# Nanobody mutations against a bacterial HEPN domain-containing protein

Target sequence: MYLEDLCFDAQQAAEKALKALCIERGIEFPYVHDLARLITLLQDEGQPVPDEVTEAGRLTRYAVFTRYPGLDDPVTEEDHNRAVSIAERVVEWVEDRLDAGGGTPDS

Starting nanobody (numbered sequentially, not by an antibody scheme): QVQLVESGGGLVQAGGSLRLSCAASGYTISTYAMGWFRQAPGKEREGVAAMLSSGTYTLYADSVKGRFTISRDKGKNTVYLQMDSLKPEDTATYYCAAAVYVDGRYRIDQWGQGTQVTVSS

Co-folded model of the target and the binder:
Amino acid sequence: MYLEDLCFDAQQAAEKALKALCIERGIEFPYVHDLARLITLLQDEGQPVPDEVTEAGRLTRYAVFTRYPGLDDPVTEEDHNRAVSIAERVVEWVEDRLDAGGGTPDS
Amino acid sequence: QVQLVESGGGLVQAGGSLRLSCAASGYTISTYAMGWFRQAPGKEREGVAAMLSSGTYTLYADSVKGRFTISRDKGKNTVYLQMDSLKPEDTATYYCAAAVYVDGRYRIDQWGQGTQVTVSS
Repeated sequence: MYLEDLCFDAQQAAEKALKALCIERGIEFPYVHDLARLITLLQDEGQPVPDEVTEAGRLTRYAVFTRYPGLDDPVTEEDHNRAVSIAERVVEWVEDRLDAGGGTPDS
Repeated sequence: QVQLVESGGGLVQAGGSLRLSCAASGYTISTYAMGWFRQAPGKEREGVAAMLSSGTYTLYADSVKGRFTISRDKGKNTVYLQMDSLKPEDTATYYCAAAVYVDGRYRIDQWGQGTQVTVSS
């Protein structure tokens, strides 16, 4: 398993989580796959986003042109550990939002 | 159906600047990720800069950070590469590319024909 693929998996988990929250809130994201932009869409609709979740923007690179030298910097174990940590915090945060305030109190 | 046409290449002395343009027809650039790539003779094609479909995320190769800037003009459906502080190692054919988002990744859908940049020492 290449570290690049593991970082891509972390990026996908975070992207899917953020999109799930957007869907719950009725926020449209046509052609939006940049994680920082998804967070901005949530903020624009009144959702406060913790600083640790805004770090998800760092994950977007793992989905962009990874097969071309120059743009896909070598991925280290530290990079992978950081990517997993960010993704976990994003997913946990989203799950809390979906449970606590995604809809009415009886959601 | 989608066409990408690069322009703006040429011969320039080291330390100089060039601005490359990539005019797109047949689609709206805001629905694609756009990238600049380059290939020198005898070398692999390498990525130089990319801009995702949102327009807010950009990525640069380490060798060009601080010297090159990708930008776009949605009204002209055009992507640019501003190249400053050029070095002889920047000599290459530069290609524009448009990529679609498939299975969580951007995959290149269309390449331009390329424009030559030559940096003399």

All structures and binding changes here were computed rather than measured, and reflect how a structure prediction rated each variant's interface.

## Round 1: Thr31Asp/Leu52Ile/Tyr106Phe

In the starting nanobody, CDR1 Thr31 rested on target Tyr31, and CDR2 Leu52 on target Asp34 and Val64. CDR3 Tyr106 lay against target His33 and shared a backbone hydrogen bond with target Ala63.

Predicted binding was weaker, so the starting design remained the baseline. The variant had no reliable modelled pose, leaving the responsible mutation unclear.

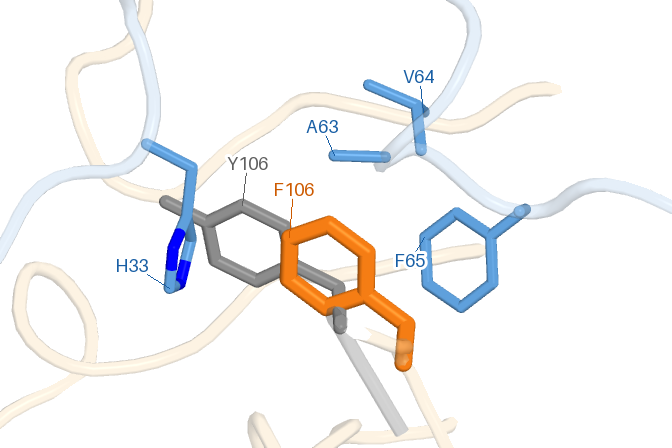
Tyr106Phe, with the old side chain in gray, the new one in orange, and target His33, Ala63, Val64 and Phe65 in blue. Each close-up shows one of several predicted models, with close polar atoms joined by dashes; the discussion ignores those that don't recur across predictions.

## Round 2: Ala33Leu/Tyr57Leu/Arg107Val

CDR1 Ala33 only grazed target Phe65. CDR2 Tyr57 contacted target Asp34, Thr60 and Arg61, hydrogen-bonding to that arginine's backbone. CDR3 Arg107 sat near the like charge of target Arg67.

The variant was predicted to bind more tightly and became the baseline. Leu33 reached target Val64 and Tyr68, Leu57 stayed on target Thr60 and Arg61, and Val107 just brushed target Arg67. Fuller hydrophobic packing and less charge repulsion may have outweighed the hydrogen bonds lost at binder positions 53 and 57, though no mutation could be credited separately.

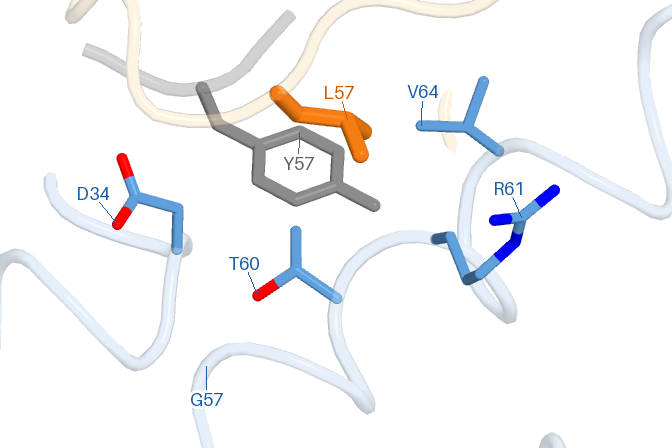
Tyr57Leu beside target Asp34, Thr60, Arg61 and Val64.

## Round 3: Thr56Leu

CDR2 Thr56 hydrogen-bonded to target Asp34 and nestled against both it and target Ala36.

The mutation was predicted to destabilize the complex and was dropped. No dependable pose emerged, but replacing a hydroxyl with a larger nonpolar group probably deprived the aspartate of a partner.

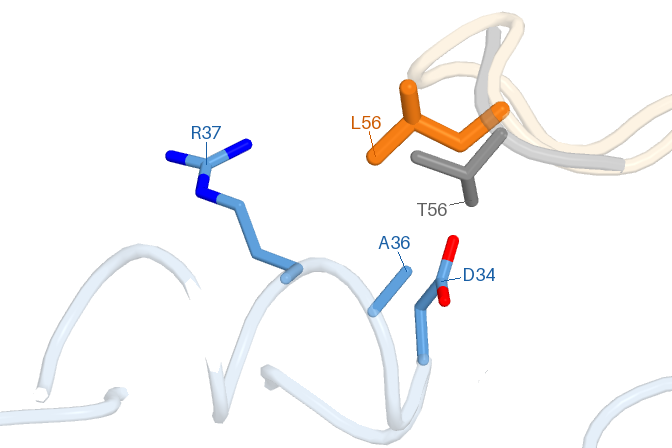
Thr56Leu with target Asp34, Ala36 and Arg37.

## Round 4: Leu33Ile

The baseline's Leu33 sat against target Val64 and Tyr68.

With isoleucine, predicted binding was much weaker, and leucine stayed. The nanobody could not be placed with confidence. Since these residues are isomers, shape was the likely cause: isoleucine branches next to the backbone and may fit this patch poorly.

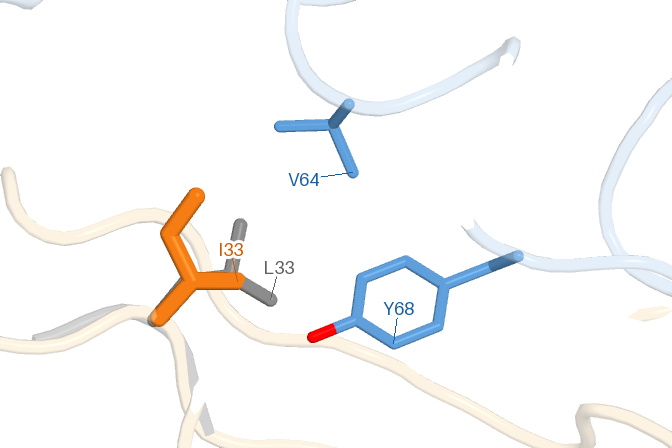
Leu33Ile laid onto the earlier design's pose, with target Val64 and Tyr68.

## Round 5: Leu59Val/Tyr101Asn/Val107Glu

CDR2 Leu59 contacted target Arg61 and Val64. In CDR3, Tyr101 hydrogen-bonded to target Gln12 and Glu15 and leaned on target His33, while Val107 skimmed target Arg67.

This combination was predicted to bind far more weakly and was discarded. Its pose was uncertain. The shorter side chains at 59 and 101 may have fallen short of their partners, outweighing any attraction between Glu107 and target Arg67.

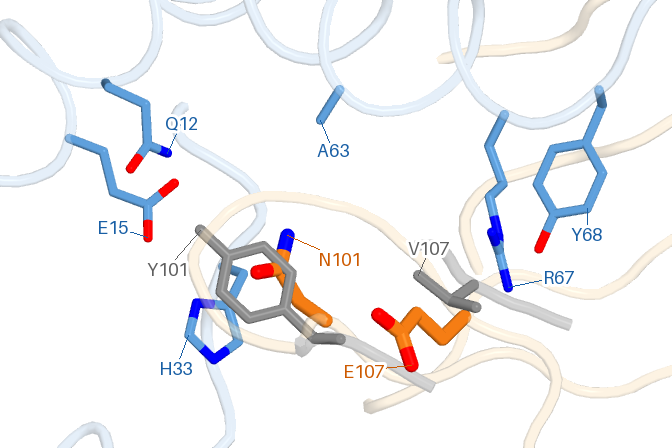
Tyr101Asn/Val107Glu with target Gln12, Glu15, His33 and Arg67.

## Round 6: Ala50Leu/Ser54Arg/Arg105Thr

In CDR2, Ala50 made glancing contact with target Leu71, and Ser54 hydrogen-bonded to target Asp34. CDR3 Arg105 lay on target Phe8 and hydrogen-bonded to target Thr66.

Predicted binding weakened sharply, and the baseline was kept. Without a credible pose, crowding in CDR2 and the loss of Arg105's long reach were both possible explanations.

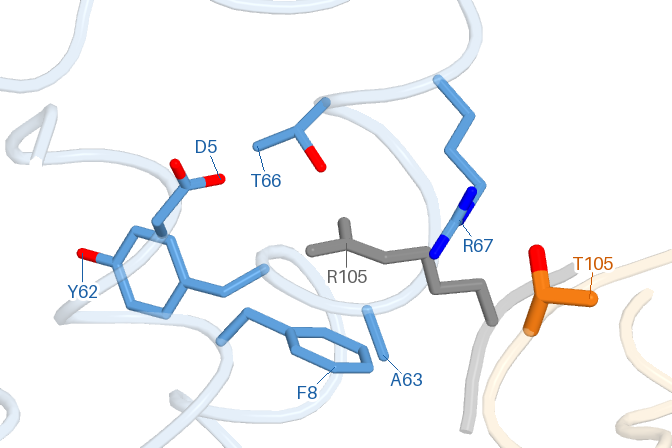
Arg105Thr with target Asp5, Phe8, Thr66 and Arg67.

## Round 7: Tyr106Lys

Binder Tyr106 rested on target Ala63 and Val64, with a main-chain hydrogen bond to the alanine.

Lysine was predicted to destabilize the complex greatly and was not kept. No trustworthy pose resulted. Although lysine can make the same backbone bond, the aromatic ring may have helped hold the loop in position for it.

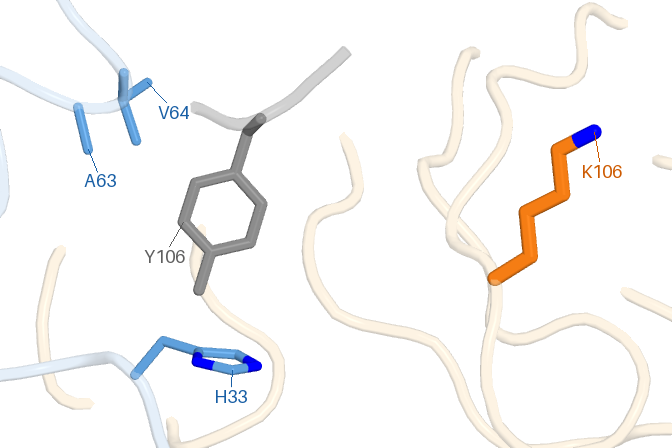
Tyr106Lys laid onto the earlier design's pose, with target His33, Ala63 and Val64.

## Round 8: Ile29Leu

CDR1 Ile29 had no consistent contact with the target.

Predicted binding was much stronger with leucine, which joined Ala33Leu/Tyr57Leu/Arg107Val in the baseline. Leu29 settled against target Tyr31. Framework Phe37, Glu44 and Arg45 also gained contacts with target Thr66, Pro69 and Tyr68, respectively, while binder Tyr101 lost its hydrogen bond to target Gln12. Leucine's branching may have suited the target's aromatic ring better, and the distant changes suggested that the whole nanobody sat somewhat differently.

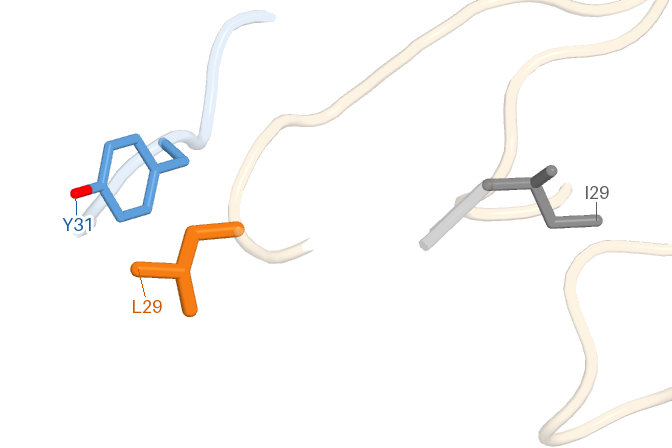
Ile29Leu beside target Tyr31, with the old binder laid onto the new pose.

## Round 9: Leu57Pro/Leu59Asp/Arg105Tyr

Binder Leu57 touched target Thr60 and Arg61, Leu59 touched target Arg61 and Val64, and Arg105 now lay against target Phe8 and Phe65.

The variant was predicted to bind much more weakly and was set aside. Its placement was unreliable. Proline may have distorted CDR2, and aspartate put a charge at a hydrophobic contact, but neither effect could be separated from that of Tyr105.

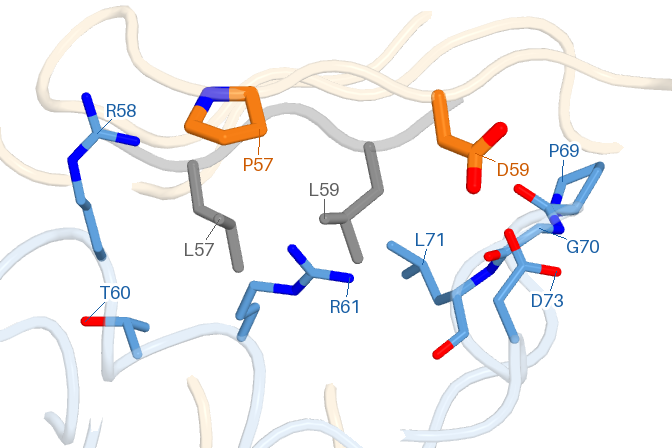
Leu57Pro/Leu59Asp with target Thr60, Arg61, Leu71 and Asp73.

## Round 10: Leu33Tyr

In this baseline, binder Leu33 contacted target Val64.

Tyrosine made predicted binding far weaker, so leucine was retained. Tyr33 still met target Val64, but binder Leu59 lost that contact, and binder Phe37 and Ile108 came away from target Thr66. The larger ring probably wedged the neighboring surfaces apart.

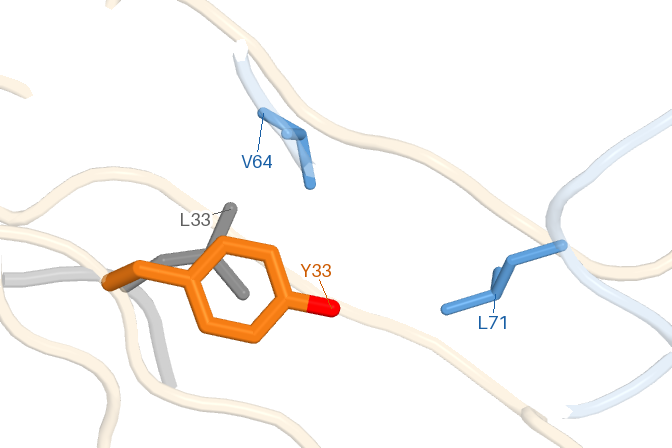
Leu33Tyr with target Val64 and Leu71.

## Round 11: Leu59Ile/Tyr101Glu/Gly104Arg

Binder Leu59 lay on target Arg61 and Val64, while Tyr101 hydrogen-bonded to target Glu15 and touched target His33. CDR3 Gly104 lightly brushed target Phe8, Gln11, Gln12 and Ala63.

Together, the mutations were predicted to destabilize the complex severely, and none was carried forward. Even so, Ile59 added target Leu71 to its contacts, Glu101 hydrogen-bonded to target Tyr31 and His33, and Arg104 met target Phe8 and His33. The bond to target Glu15 disappeared, and binder Ser54 and Thr56 left target Arg37. An acid near target Glu15, or bulk at 104, may have cost more than the new contacts returned.

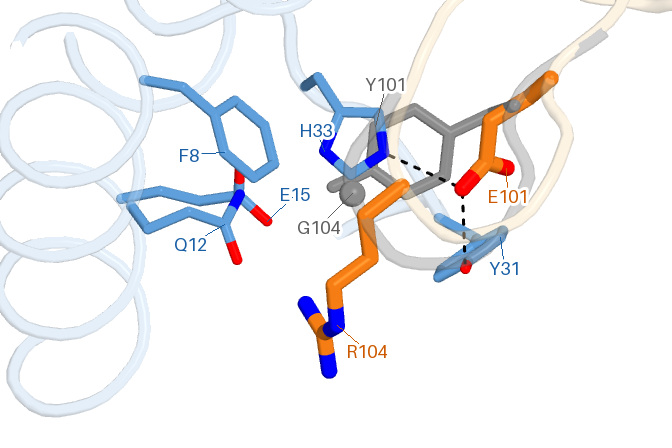
Tyr101Glu/Gly104Arg with target Phe8, Gln12, Glu15, Tyr31 and His33.

## Round 12: Ser54Arg

Binder Ser54 sat against target Arg37.

Predicted binding was much weaker, and serine stayed. Arg54 found no lasting partner. Binder Thr56 gained a backbone hydrogen bond to target Asp34 but lost target Ala36 and Arg37, and binder Phe37 lost target Thr66. A long, positive side chain beside the target's arginine likely pushed CDR2 out of place.

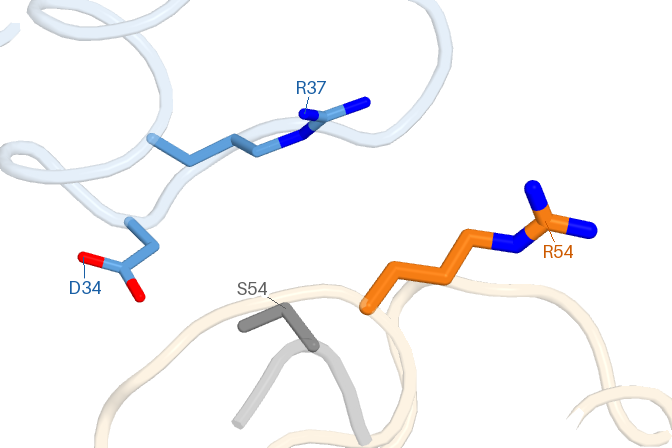
Ser54Arg beside target Asp34 and Arg37.

## Round 13: Leu59Trp

Binder Leu59 was tucked against target Arg61 and Val64.

The tryptophan variant was predicted to bind far more weakly and was rejected. No convincing pose was found; the indole ring was probably too large for the site.

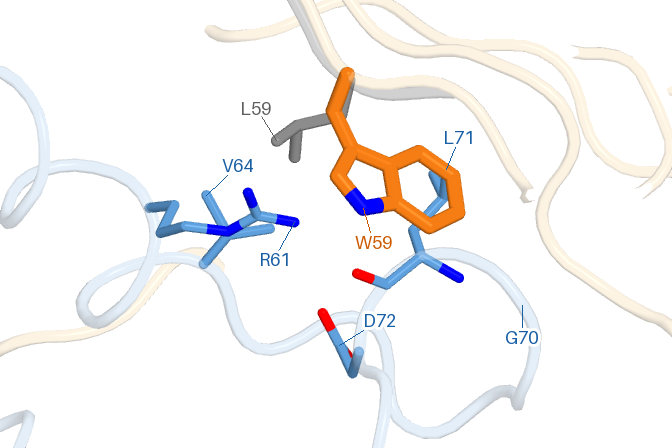
Leu59Trp laid onto the earlier design's pose, with target Arg61, Val64, Gly70 and Leu71.

## Round 14: Ala50Leu/Leu57Thr/Ile108Thr

Binder Ala50 scarcely reached target Leu71, Leu57 rested on target Thr60 and Arg61, and CDR3 Ile108 contacted target Thr66 and Tyr68.

Much weaker predicted binding left the baseline unchanged. The binding geometry was unresolved. The threonines may have given up useful hydrophobic surface, or Leu50 may have crowded its neighbors.

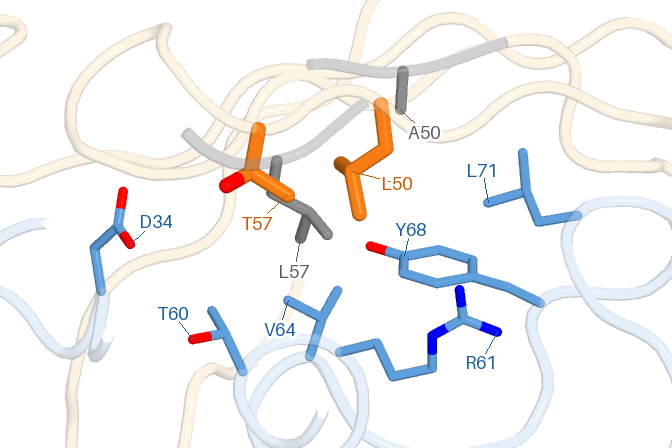
Ala50Leu/Leu57Thr with target Thr60, Arg61, Val64, Tyr68 and Leu71.

## Round 15: Gly104Ser

Binder Gly104 made only faint contact with target Phe8, Gln11, Gln12 and Ala63.

Serine was predicted to destabilize the complex strongly, so glycine remained. No reliable pose was obtained. The loop may need backbone angles that favor glycine, or may lack room for even a small side chain.

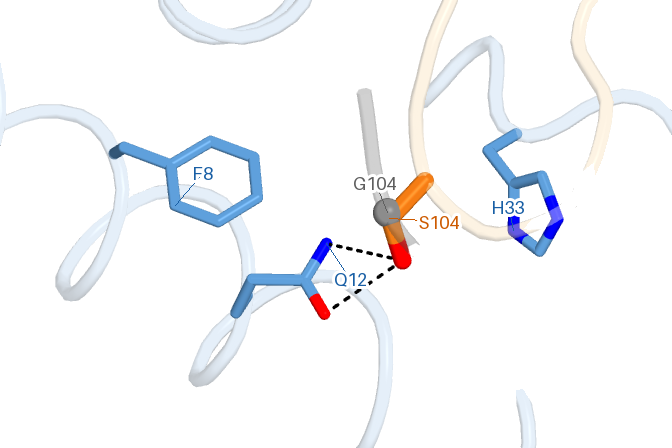
Gly104Ser with target Phe8, Gln12 and His33.

## Round 16: Leu29Trp/Tyr101Phe/Tyr106Ser

Binder Leu29 touched target Tyr31, and Tyr101 hydrogen-bonded to target Glu15 while resting on target His33. Binder Tyr106 lay on target Ala63 and Val64 and formed backbone hydrogen bonds with target Ala63 and Phe65.

This set was predicted to bind much more weakly and was dropped. With the pose in doubt, extra bulk at 29, the missing hydroxyl at 101 and the missing ring at 106 were all plausible causes.

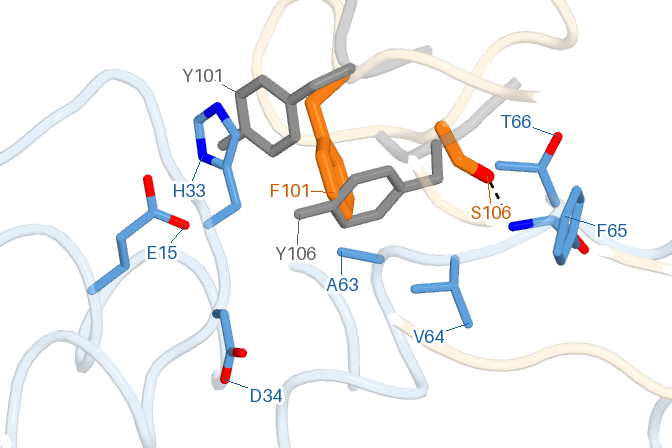
Tyr101Phe/Tyr106Ser with target Glu15, His33, Ala63, Val64 and Phe65.

## Round 17: Tyr101Leu/Arg105Met/Tyr106Met

Within CDR3, Tyr101 engaged target Glu15 and His33, Arg105 met target Phe8 and Phe65, and Tyr106 ran along target Ala63 to Phe65.

Predicted binding was far weaker, and the baseline stood. The variant had no well-defined placement. Hydrophobic chains apparently could not replace this combination of rings, hydroxyls and charge.

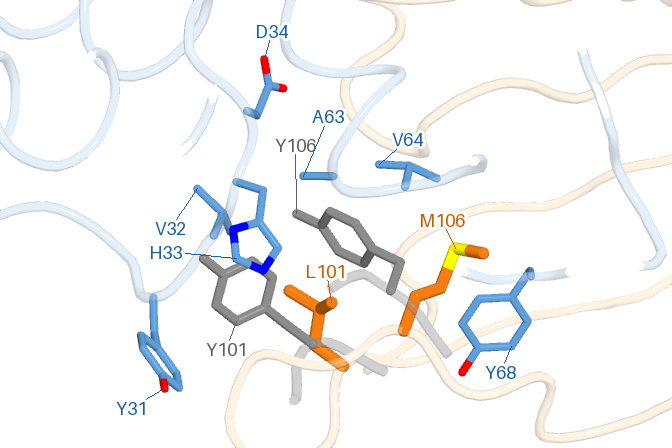
Tyr101Leu/Tyr106Met with target Tyr31, His33, Ala63 and Val64.

## Round 18: Arg105Glu

Binder Arg105 lay against target Phe8 and Phe65; in the starting design it had formed a salt bridge with target Asp5.

The charge reversal was predicted to destabilize the complex greatly and was not adopted. No dependable pose emerged. Aromatic rings with an acid nearby generally suit arginine's flat, positive head, so glutamate was probably a poor match.

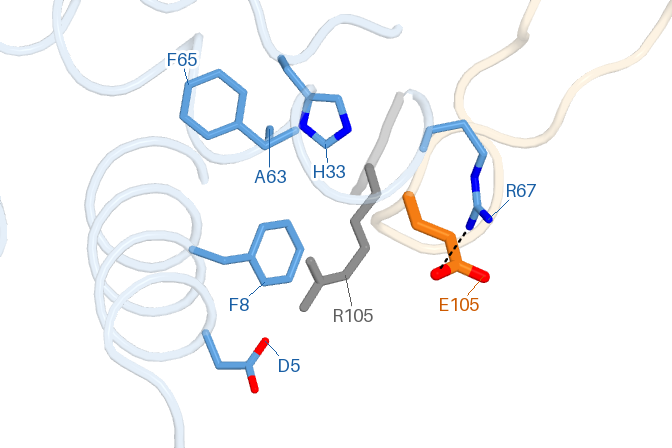
Arg105Glu with target Asp5, Phe8, Phe65 and Arg67.

## Final design: Ile29Leu/Ala33Leu/Tyr57Leu/Arg107Val

The round 8 baseline was the best design overall. Its predicted binding was much stronger than the starting nanobody's, and its interface was modelled with moderate confidence.

Final sequence: QVQLVESGGGLVQAGGSLRLSCAASGYTLSTYLMGWFRQAPGKEREGVAAMLSSGTLTLYADSVKGRFTISRDKGKNTVYLQMDSLKPEDTATYYCAAAVYVDGRYVIDQWGQGTQVTVSS

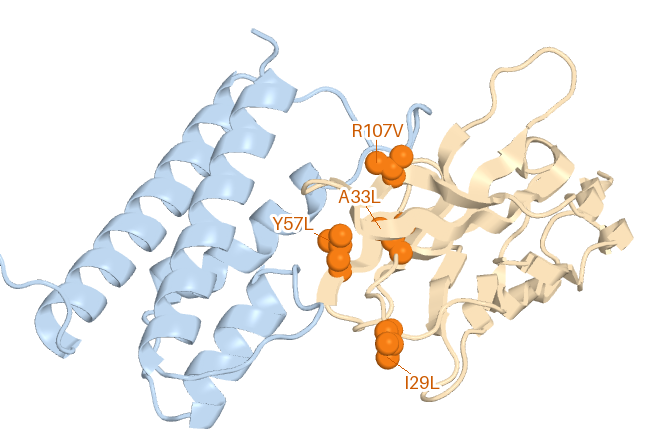
The whole final complex, with the target in pale blue, the binder in pale orange and the side chains that differ from the start as orange spheres.

## What the predictions favor

The predictions favored closely fitted leucines in CDR1. Binder Leu29 against target Tyr31 was the only gain traced to a single mutation, and Leu33 against target Val64 far outperformed both isoleucine and tyrosine. Leu33 arrived with Leu57, on target Thr60 and Arg61, and uncharged Val107, near target Arg67, so their benefit over the starting residues was shown only as a group.

In CDR2, single mutations supported a small Ser54 beside target Arg37, a hydroxyl-bearing Thr56 for target Asp34, and a medium-sized Leu59 on target Arg61 and Val64. In CDR3, they supported Gly104, a positive Arg105 on target Phe8 and Phe65, and an aromatic Tyr106 along target Ala63 to Phe65. Binder Tyr101, bonded to target Glu15, and Ile108, on target Thr66 and Tyr68, also appeared worth keeping, although they were changed only in combinations. The framework's Phe37, Glu44 to Gly47 and Trp111 gathered around target Tyr68 and Pro69 but were never varied.

The predictions argued against large rings at binder positions 33 and 59, any added side chain at 104, loss of the hydroxyl at 56, positive charge at 54 or 106, and negative charge at 105. Even exchanging leucine and isoleucine could shift predicted binding greatly in either direction, so this target appears to want a matching side-chain shape as well as matching chemistry.